User: The target is a bacterial heme NO binding protein: MKGIVFHLLHQVVAQQYGEKTWDALLTEAGLQGAYTSLGSYEDAELFKIVGAASRQLGLPPNDIVRWFGRGAIPLLAQHYARVFTPHTDARSFVLTLNSVIHPEVRKMYPGADVPNFDFDTSSPEVLVMHYRSKRKMCSFAEGLLLGAADHFGESATIDHTQCMHRGDPQCELRIRFAPAGGA

The starting binder is a nanobody (VHH), numbered sequentially along its chain: EVQLVESGGGLVQPGGSLRLSCAASGRTSSIGGMAWYRQAPGKGRELVAGILAFDLVLYADSVKGRFTISRDNAKNTLYLQMNSLRPEDTAVYYCAAIPRGDGFGDLRRPGDDLYWGQGTLVTVSS

The predicted pose of the binder on its target:
């Protein structure tokens, strides 16, 4: 896992809950936290930090991962604005993941292992996304979708109709975007 | 300097519903999260439900499935929808604001470092 993921997690935690909270999570996880953005680290280190947060809050690990994904979008928009600024809505942004966003991530972070998504765009109202990865981080993808909606002043309703954590061969997310606050 | 004003408390029969509101004013940009706590007579304050940054929501086990926390960021207002109320839910309910940059490790054990409202009484009795 690329060190930028750990830096994003650090920033999300520290900006909302302070550096002491980040240090406490690292201590409980038994980690030193010396991450560099271009470095590569074991996936287990991320899950140890997530596990520490899960225990402190009394929440399932996947709720923490979803929270992280949602909180990461403002930071990504701040640091990588040019992948966001061409878009005026979340659906448009999300549909460029495979063709624009992931290629840019690979250029910035050589050796990054980014997931490939399959989209069904047949409905203008419901975007269907399929996700398959050995990491089984569909909750992170879910969080990023929520954060993208937030970024564009929208809300997202996500039905996770198939999930690799439940033994399905892939995750299926059915996504509805709507204006924030509803009418 | 955050002010919190609760409303919506009252007397309700078992199985009934109430919706609590908490209006935040003042330096609301300094708020990192909000929560509902309750205190029964002679008991300590206990967390009921919290909503943290990026809509991370947590509930006490005793209220899961019955209570729903939500907020309206445009109005700086926190809500608690309480359904299927029981006599053991009788308490003074306090709105609390969590300062941005404070840890989340203390949320389950509330201290004096939060901003507190004055409370609203909920009585569940037949």
């Amino acid at each position: 896992m690329k060190g930028i993921v750990f830096h994003l997690l650090h920033q999300v935690v520290a900006q909302q809950y302070g550096e002491k909270t980040w240090d406490a999570l690292l201590t409980e996880a038994g980690l030193q936290g010396a991450y560099t953005s271009l470095g590569s680290y074991e996936d287990a280190e991320l899950f140890k930090i997530v596990g520490a947060a899960s225990r402190q809050l009394g929440l399932p690990p996947n709720d923490i991962v979803r929270w992280f994904g949602r909180g990461a979008i403002p930071l990504l928009a701040q640091h990588y604005a040019r992948v966001f600024t061409p878009h005026t809505d979340a659906r448009s942004f999300v549909l460029t993941l495979n063709s624009v966003i992931h290629p840019e991530v690979r250029k910035m972070y050589p050796g990054a292992d980014v997931p490939n998504f399959d989209f069904d765009t047949s409905s203008p109202e419901v975007l269907v996304m399929h996700y398959r990865s050995k990491r089984k981080m569909c909750s992170f993808a879910e969080g990023l979708l929520l954060g993208a909606a937030d970024h564009f002043g929208e809300s997202a309703t996500i039905d996770h109709t198939q999930c690799m954590h439940r033994g399905d061969p892939q995750c299926e997310l059915r996504i509805r975007f709507a204006p924030a606050g509803g009418a | 300097e955050v002010q919190l004003v609760e409303s919506g408390g009252g007397l309700v029969q078992p199985g009934g519903s109430l919706r609590l509101s908490c209006a935040a004013s003042g330096r609301t940009s300094s708020i990192g999260g909000m929560a509902w706590y309750r205190q029964a007579p002679g008991k300590g304050r206990e967390l009921v439900a919290g909503i943290l940054a990026f809509d991370l929501v947590l509930y006490a086990d005793s209220v899961k499935g019955r209570f729903t926390i939500s907020r309206d960021n445009a109005k700086n207002t926190l809500y608690l929808q309480m359904n299927s109320l029981r006599p053991e839910d009788t308490a003074v309910y306090y709105c609390a604001a969590i300062p941005r940059g404070d840890g989340f490790g203390d949320l389950r054990r509330p201290g004096d470092d939060l901003y507190w409202g004055q409370g609203t009484l909920v009585t569940v009795s037949s």

Reply: Every structure and every shift in binding discussed here comes from computation, not measurement.

User: The first round is D102E, in the binder's CDR3. What does it do?

Reply: D102 only grazes target Q16 and Y17. The swap is expected to help, so it becomes the incumbent, the design to beat. E102 grazes the same residues, and binder G103 loses its backbone hydrogen bond to Y17, so the contacts don't explain the gain.

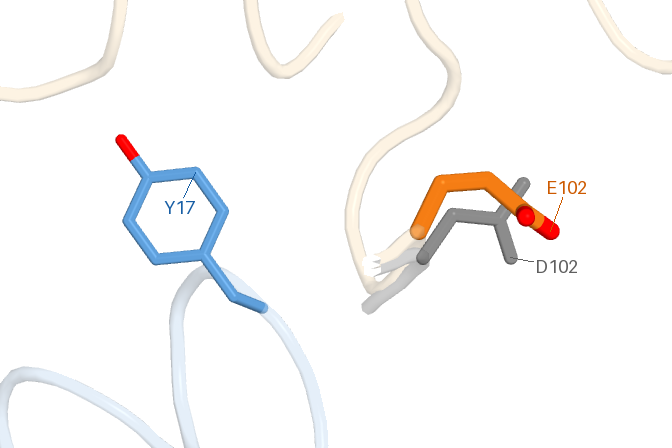
D102E near target Y17, with the old side chain gray, the new one orange and the target blue. These views use one predicted model apiece and draw its polar contacts as dashes; a bond that most other predictions lack is treated as absent in the text.

User: What about L52F, in CDR2?

Reply: L52 rests against target Y17. The calculation strongly disfavors the swap, and the incumbent stays. The variant can't be placed reliably on the target; a rigid aromatic ring may be too bulky for the space leucine fills.

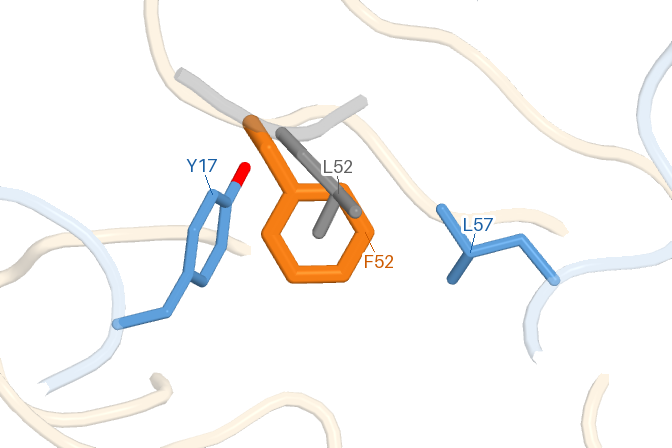
L52F beside target Y17 and L57.

User: How does F104V fare in CDR3?

Reply: F104 lies across target Y17, T21, L25, Q56 and L57. Valine is a predicted loss, so phenylalanine remains. V104 merely brushes Y17 and T21, although binder I98 picks up contact with Y17. Valine is hydrophobic but probably too short to cover this patch.

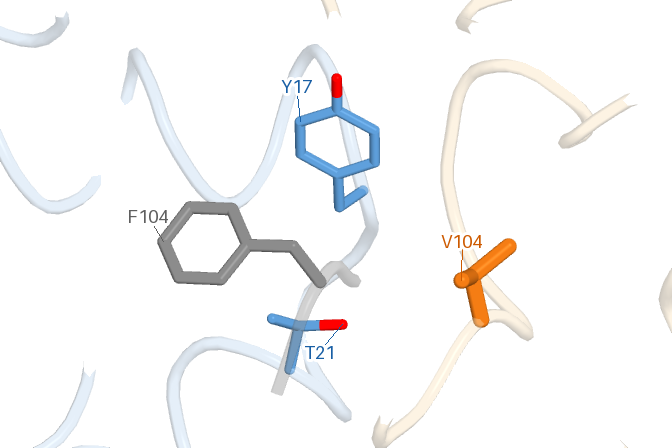
F104V with target Y17 and T21, the old binder superimposed on the new pose.

User: And G32A, in CDR1?

Reply: G32 has no consistent contact with the target. The swap brings a large predicted gain and joins D102E in the incumbent. A32 nestles against target Q16 and Y17, and its backbone hydrogen-bonds to Y17. Binder L52 gains packing with target L57 and binder R100 with Q16, while binder F104 lets go of target L25 and Q56. The methyl group plausibly fills a small gap and steadies the loop.

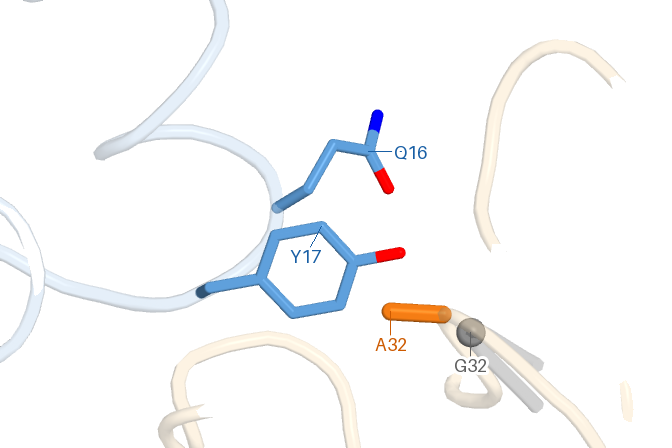
G32A next to target Q16 and Y17.

User: What happens with F54K, in CDR2?

Reply: F54 sits against target W67, R70 and G71. Lysine is expected to hurt badly and is not kept. No dependable bound structure emerges. Losing the ring likely removes packing against this helix, and a positive charge near R70 could add to the cost.

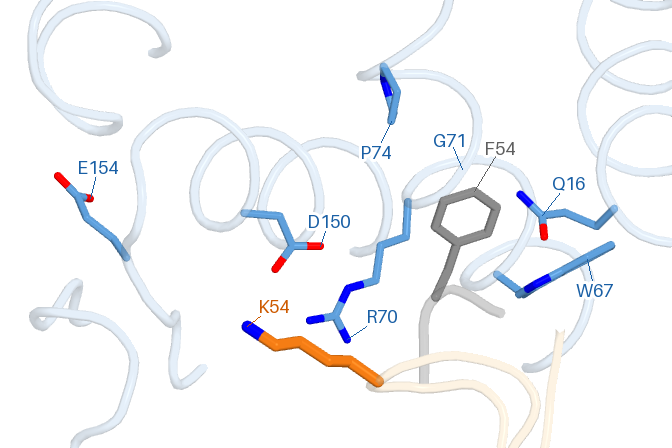
F54K overlaid on the earlier design's pose, with target Q16, W67, R70, G71, P74, D150 and E154.

User: What does I98L do in CDR3?

Reply: I98 makes only glancing contact with target Y17. The calculation favors leucine, which enters the incumbent alongside D102E and G32A. L98 now leans on Y17, and binder F104 regains target Q56. The two side chains are the same size, so moving the branch farther from the backbone probably gives a better fit against the ring.

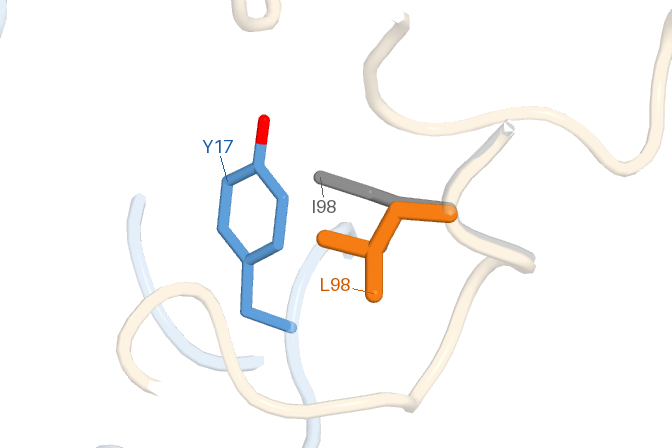
I98L alongside target Y17.

User: How about F104Y?

Reply: In the incumbent, F104 touches target Y17, T21, Q56 and L57. This round gives a large predicted loss, and F104 stays. Y104 holds on to Y17 alone. Binder F54 and D55 gain contact with target Q16 and R70 respectively, but a salt bridge that binder E102 now makes with target K20 disappears. The added hydroxyl may be hard to accommodate in a largely nonpolar patch. Together with valine, this suggests the site needs both reach and a nonpolar tip.

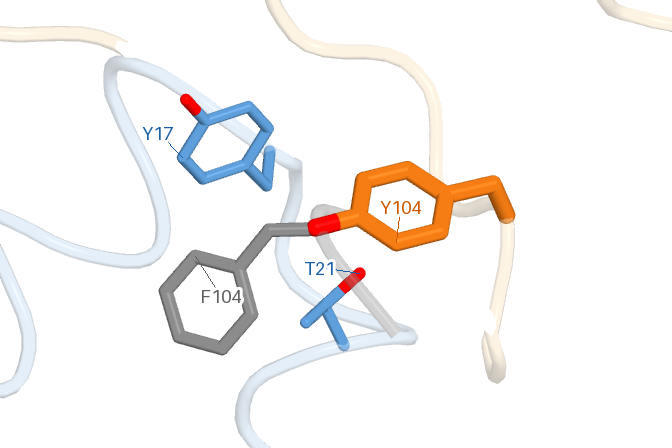
F104Y with target Y17 and T21, the old binder superimposed on the new pose.

User: What comes of G101N, also in CDR3?

Reply: G101 forms a backbone-to-backbone hydrogen bond with target Q16. Asparagine is strongly disfavored by the calculation, leaving the incumbent unchanged. N101 keeps that bond and adds contact with target G18, but binder A32 loses its packing with Q16. A side chain here may strain the loop or nudge the neighboring CDR1 out of position.

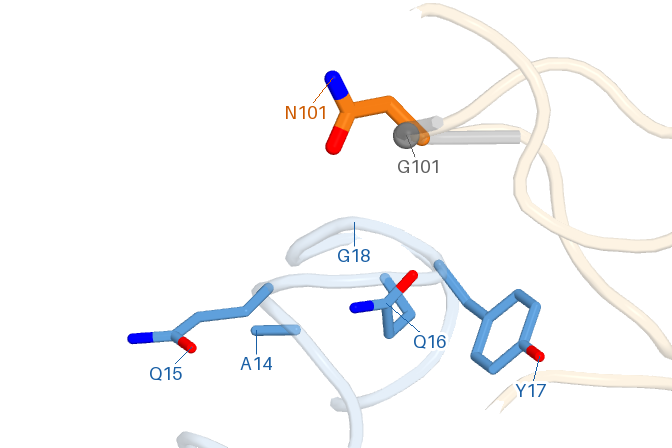
G101N among target A14, Q15, Q16, Y17 and G18.

User: And F54V?

Reply: F54 at this stage contacts target W67, R70, G71 and P74. The predicted loss is large, so the swap is dropped. The variant has no trustworthy placement. Since valine is uncharged, lysine's charge is unlikely to be the whole story at this position; both swaps remove a broad, flat ring.

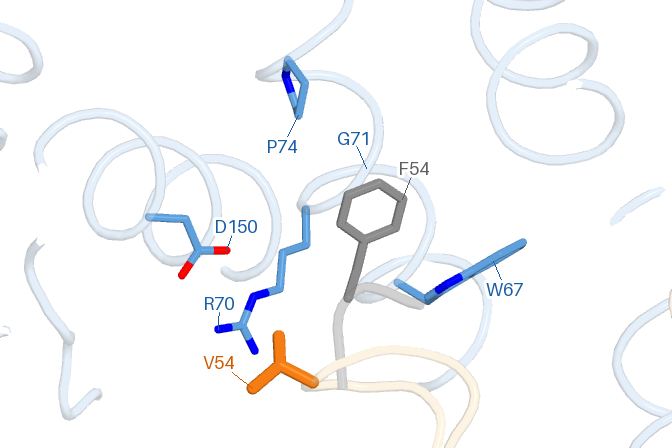
F54V overlaid on the earlier design's pose, with target W67, R70, G71, P74 and D150.

User: What is the outcome for L56Y, in CDR2?

Reply: L56 is tucked against target L59 and W67. Tyrosine is expected to hurt a great deal, and leucine is retained. The bound arrangement is too uncertain to read contacts from, but a longer side chain with a polar end may not fit this hydrophobic spot.

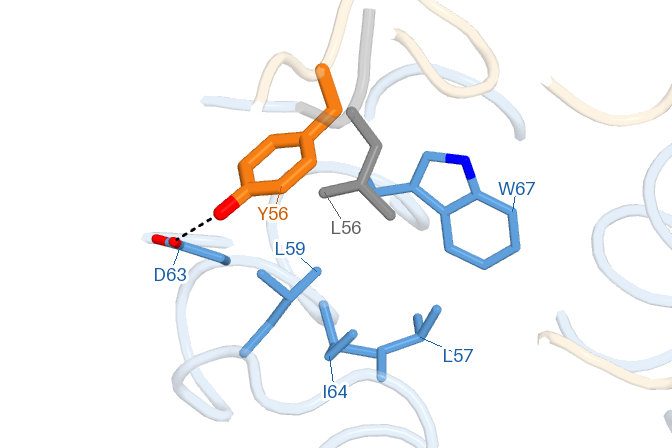
L56Y with target L57, L59, D63, I64 and W67.

User: How does G101A compare with the incumbent?

Reply: G101 still has its main-chain hydrogen bond to target Q16. Alanine brings a large predicted loss, so glycine stays. The model settles on no reliable complex. With both asparagine and a mere methyl disfavored, the loop probably needs a backbone shape or a close approach that glycine allows.

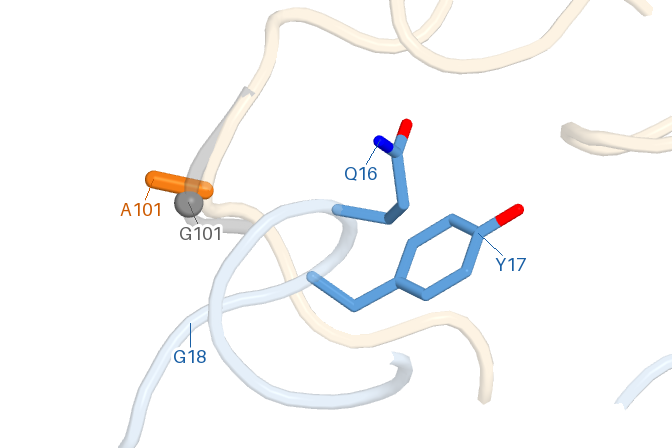
G101A near target Q16, Y17 and G18.

User: What about F54I?

Reply: The F54 ring covers target W67, R70, G71 and P74. The calculation heavily disfavors isoleucine, and the incumbent holds. As with lysine and valine, the binding geometry is unresolved. Hydrophobicity alone seems insufficient, which points to the ring's size and shape.

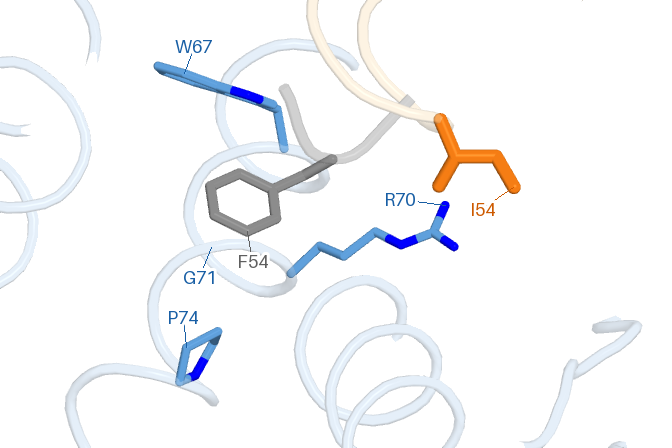
F54I overlaid on the earlier design's pose, with target W67, R70, G71 and P74.

User: What does A53Y do in the binder's CDR2?

Reply: Binder A53 touches target Q16, and its backbone hydrogen-bonds to target Y17 and W67. The swap is expected to hurt and is set aside. Y53 preserves all those interactions, and binder L56 even gains contact with target D63, so the contacts leave this loss unexplained.

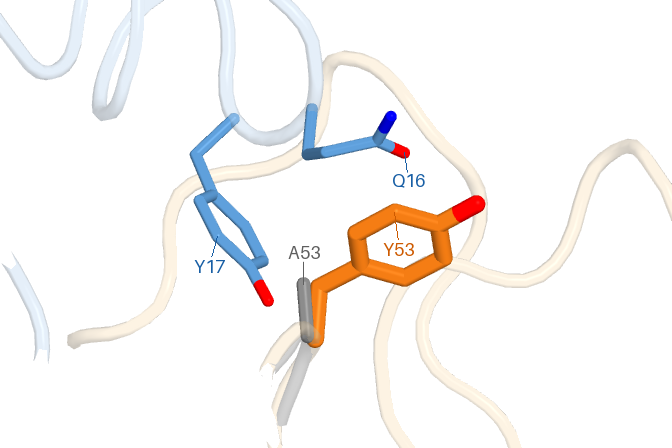
A53Y beside target Q16 and Y17.

User: And E102P, in CDR3?

Reply: E102 forms the salt bridge with target K20. Proline is a large predicted loss, so glutamate remains. P102 only skims target Y17 and T21. Binder A32 and R100 lose packing with target Q16, and A32 loses its hydrogen bond to Y17, though binder F54 gains Q16 and binder F104 gains the target's A53. Proline removes the charge and restricts the backbone, which probably disturbs the neighboring contacts. Glutamate's edge over aspartate might reflect its reach, but the bridge is absent when that swap first appears.

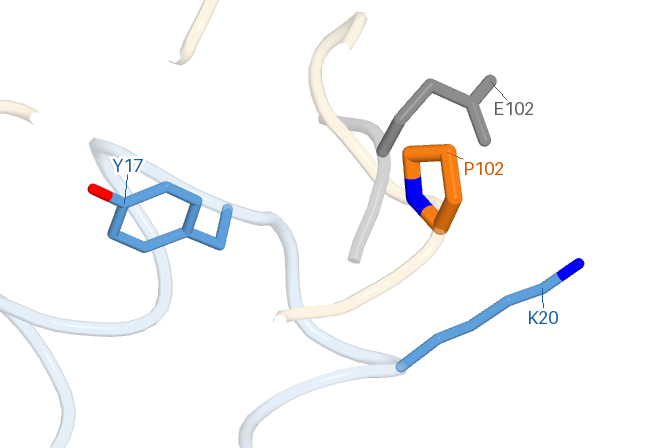
E102P with target Y17 and K20.

User: How does A32I fare in CDR1?

Reply: A32 fits against target Q16 and Y17, with a backbone hydrogen bond to Y17. Isoleucine is strongly disfavored by the calculation and is not carried forward. No credible docked structure results. Since alanine outranks both glycine and isoleucine, the gap likely has room for a methyl but not a branched side chain.

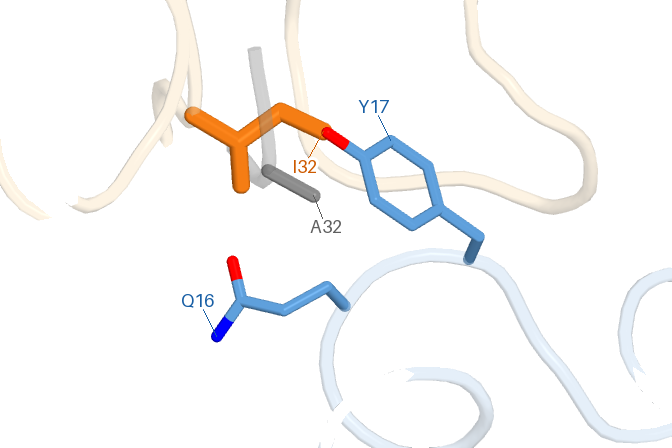
A32I next to target Q16 and Y17.

User: Which design ranks highest overall?

Reply: The incumbent carrying G32A, I98L and D102E, which has a confidently modelled interface and a large predicted gain over the start. Its sequence is: EVQLVESGGGLVQPGGSLRLSCAASGRTSSIAGMAWYRQAPGKGRELVAGILAFDLVLYADSVKGRFTISRDNAKNTLYLQMNSLRPEDTAVYYCAALPRGEGFGDLRRPGDDLYWGQGTLVTVSS

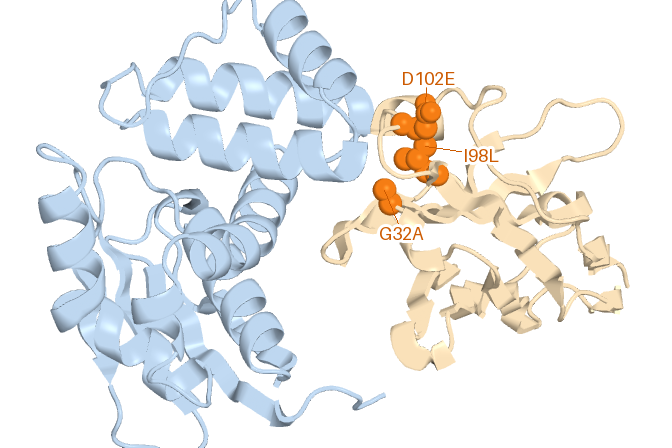
The whole final complex, with the target pale blue, the binder pale orange and the side chains from G32A, I98L and D102E as orange spheres.

User: What does this target want from a binder?

Reply: The predictions favor a close fit around target Q16 and Y17, where all three binder loops meet. That means small alanines at binder positions 32 and 53, leucines at 52 and 98 against the Y17 ring, and glycine at 101 for the backbone bond to Q16.

They also favor phenylalanine at two binder positions: 54, against target W67, R70, G71 and P74, and 104, across target Y17, T21, Q56 and L57. Leucine suits binder position 56, beside target L59 and W67, and glutamate suits 102, near target K20. In the final model, binder D55 pairs with target R70, binder R100 hydrogen-bonds to target Q16, binder L58 touches target L59, and binder R108 bonds to the backbone of target L57, though no round tests these positions.

The calculations argue against extra bulk at binder positions 32, 52, 53 and 56, a side chain at 101, proline at 102, a hydroxyl on the ring at 104, and trading either phenylalanine for a nonaromatic residue.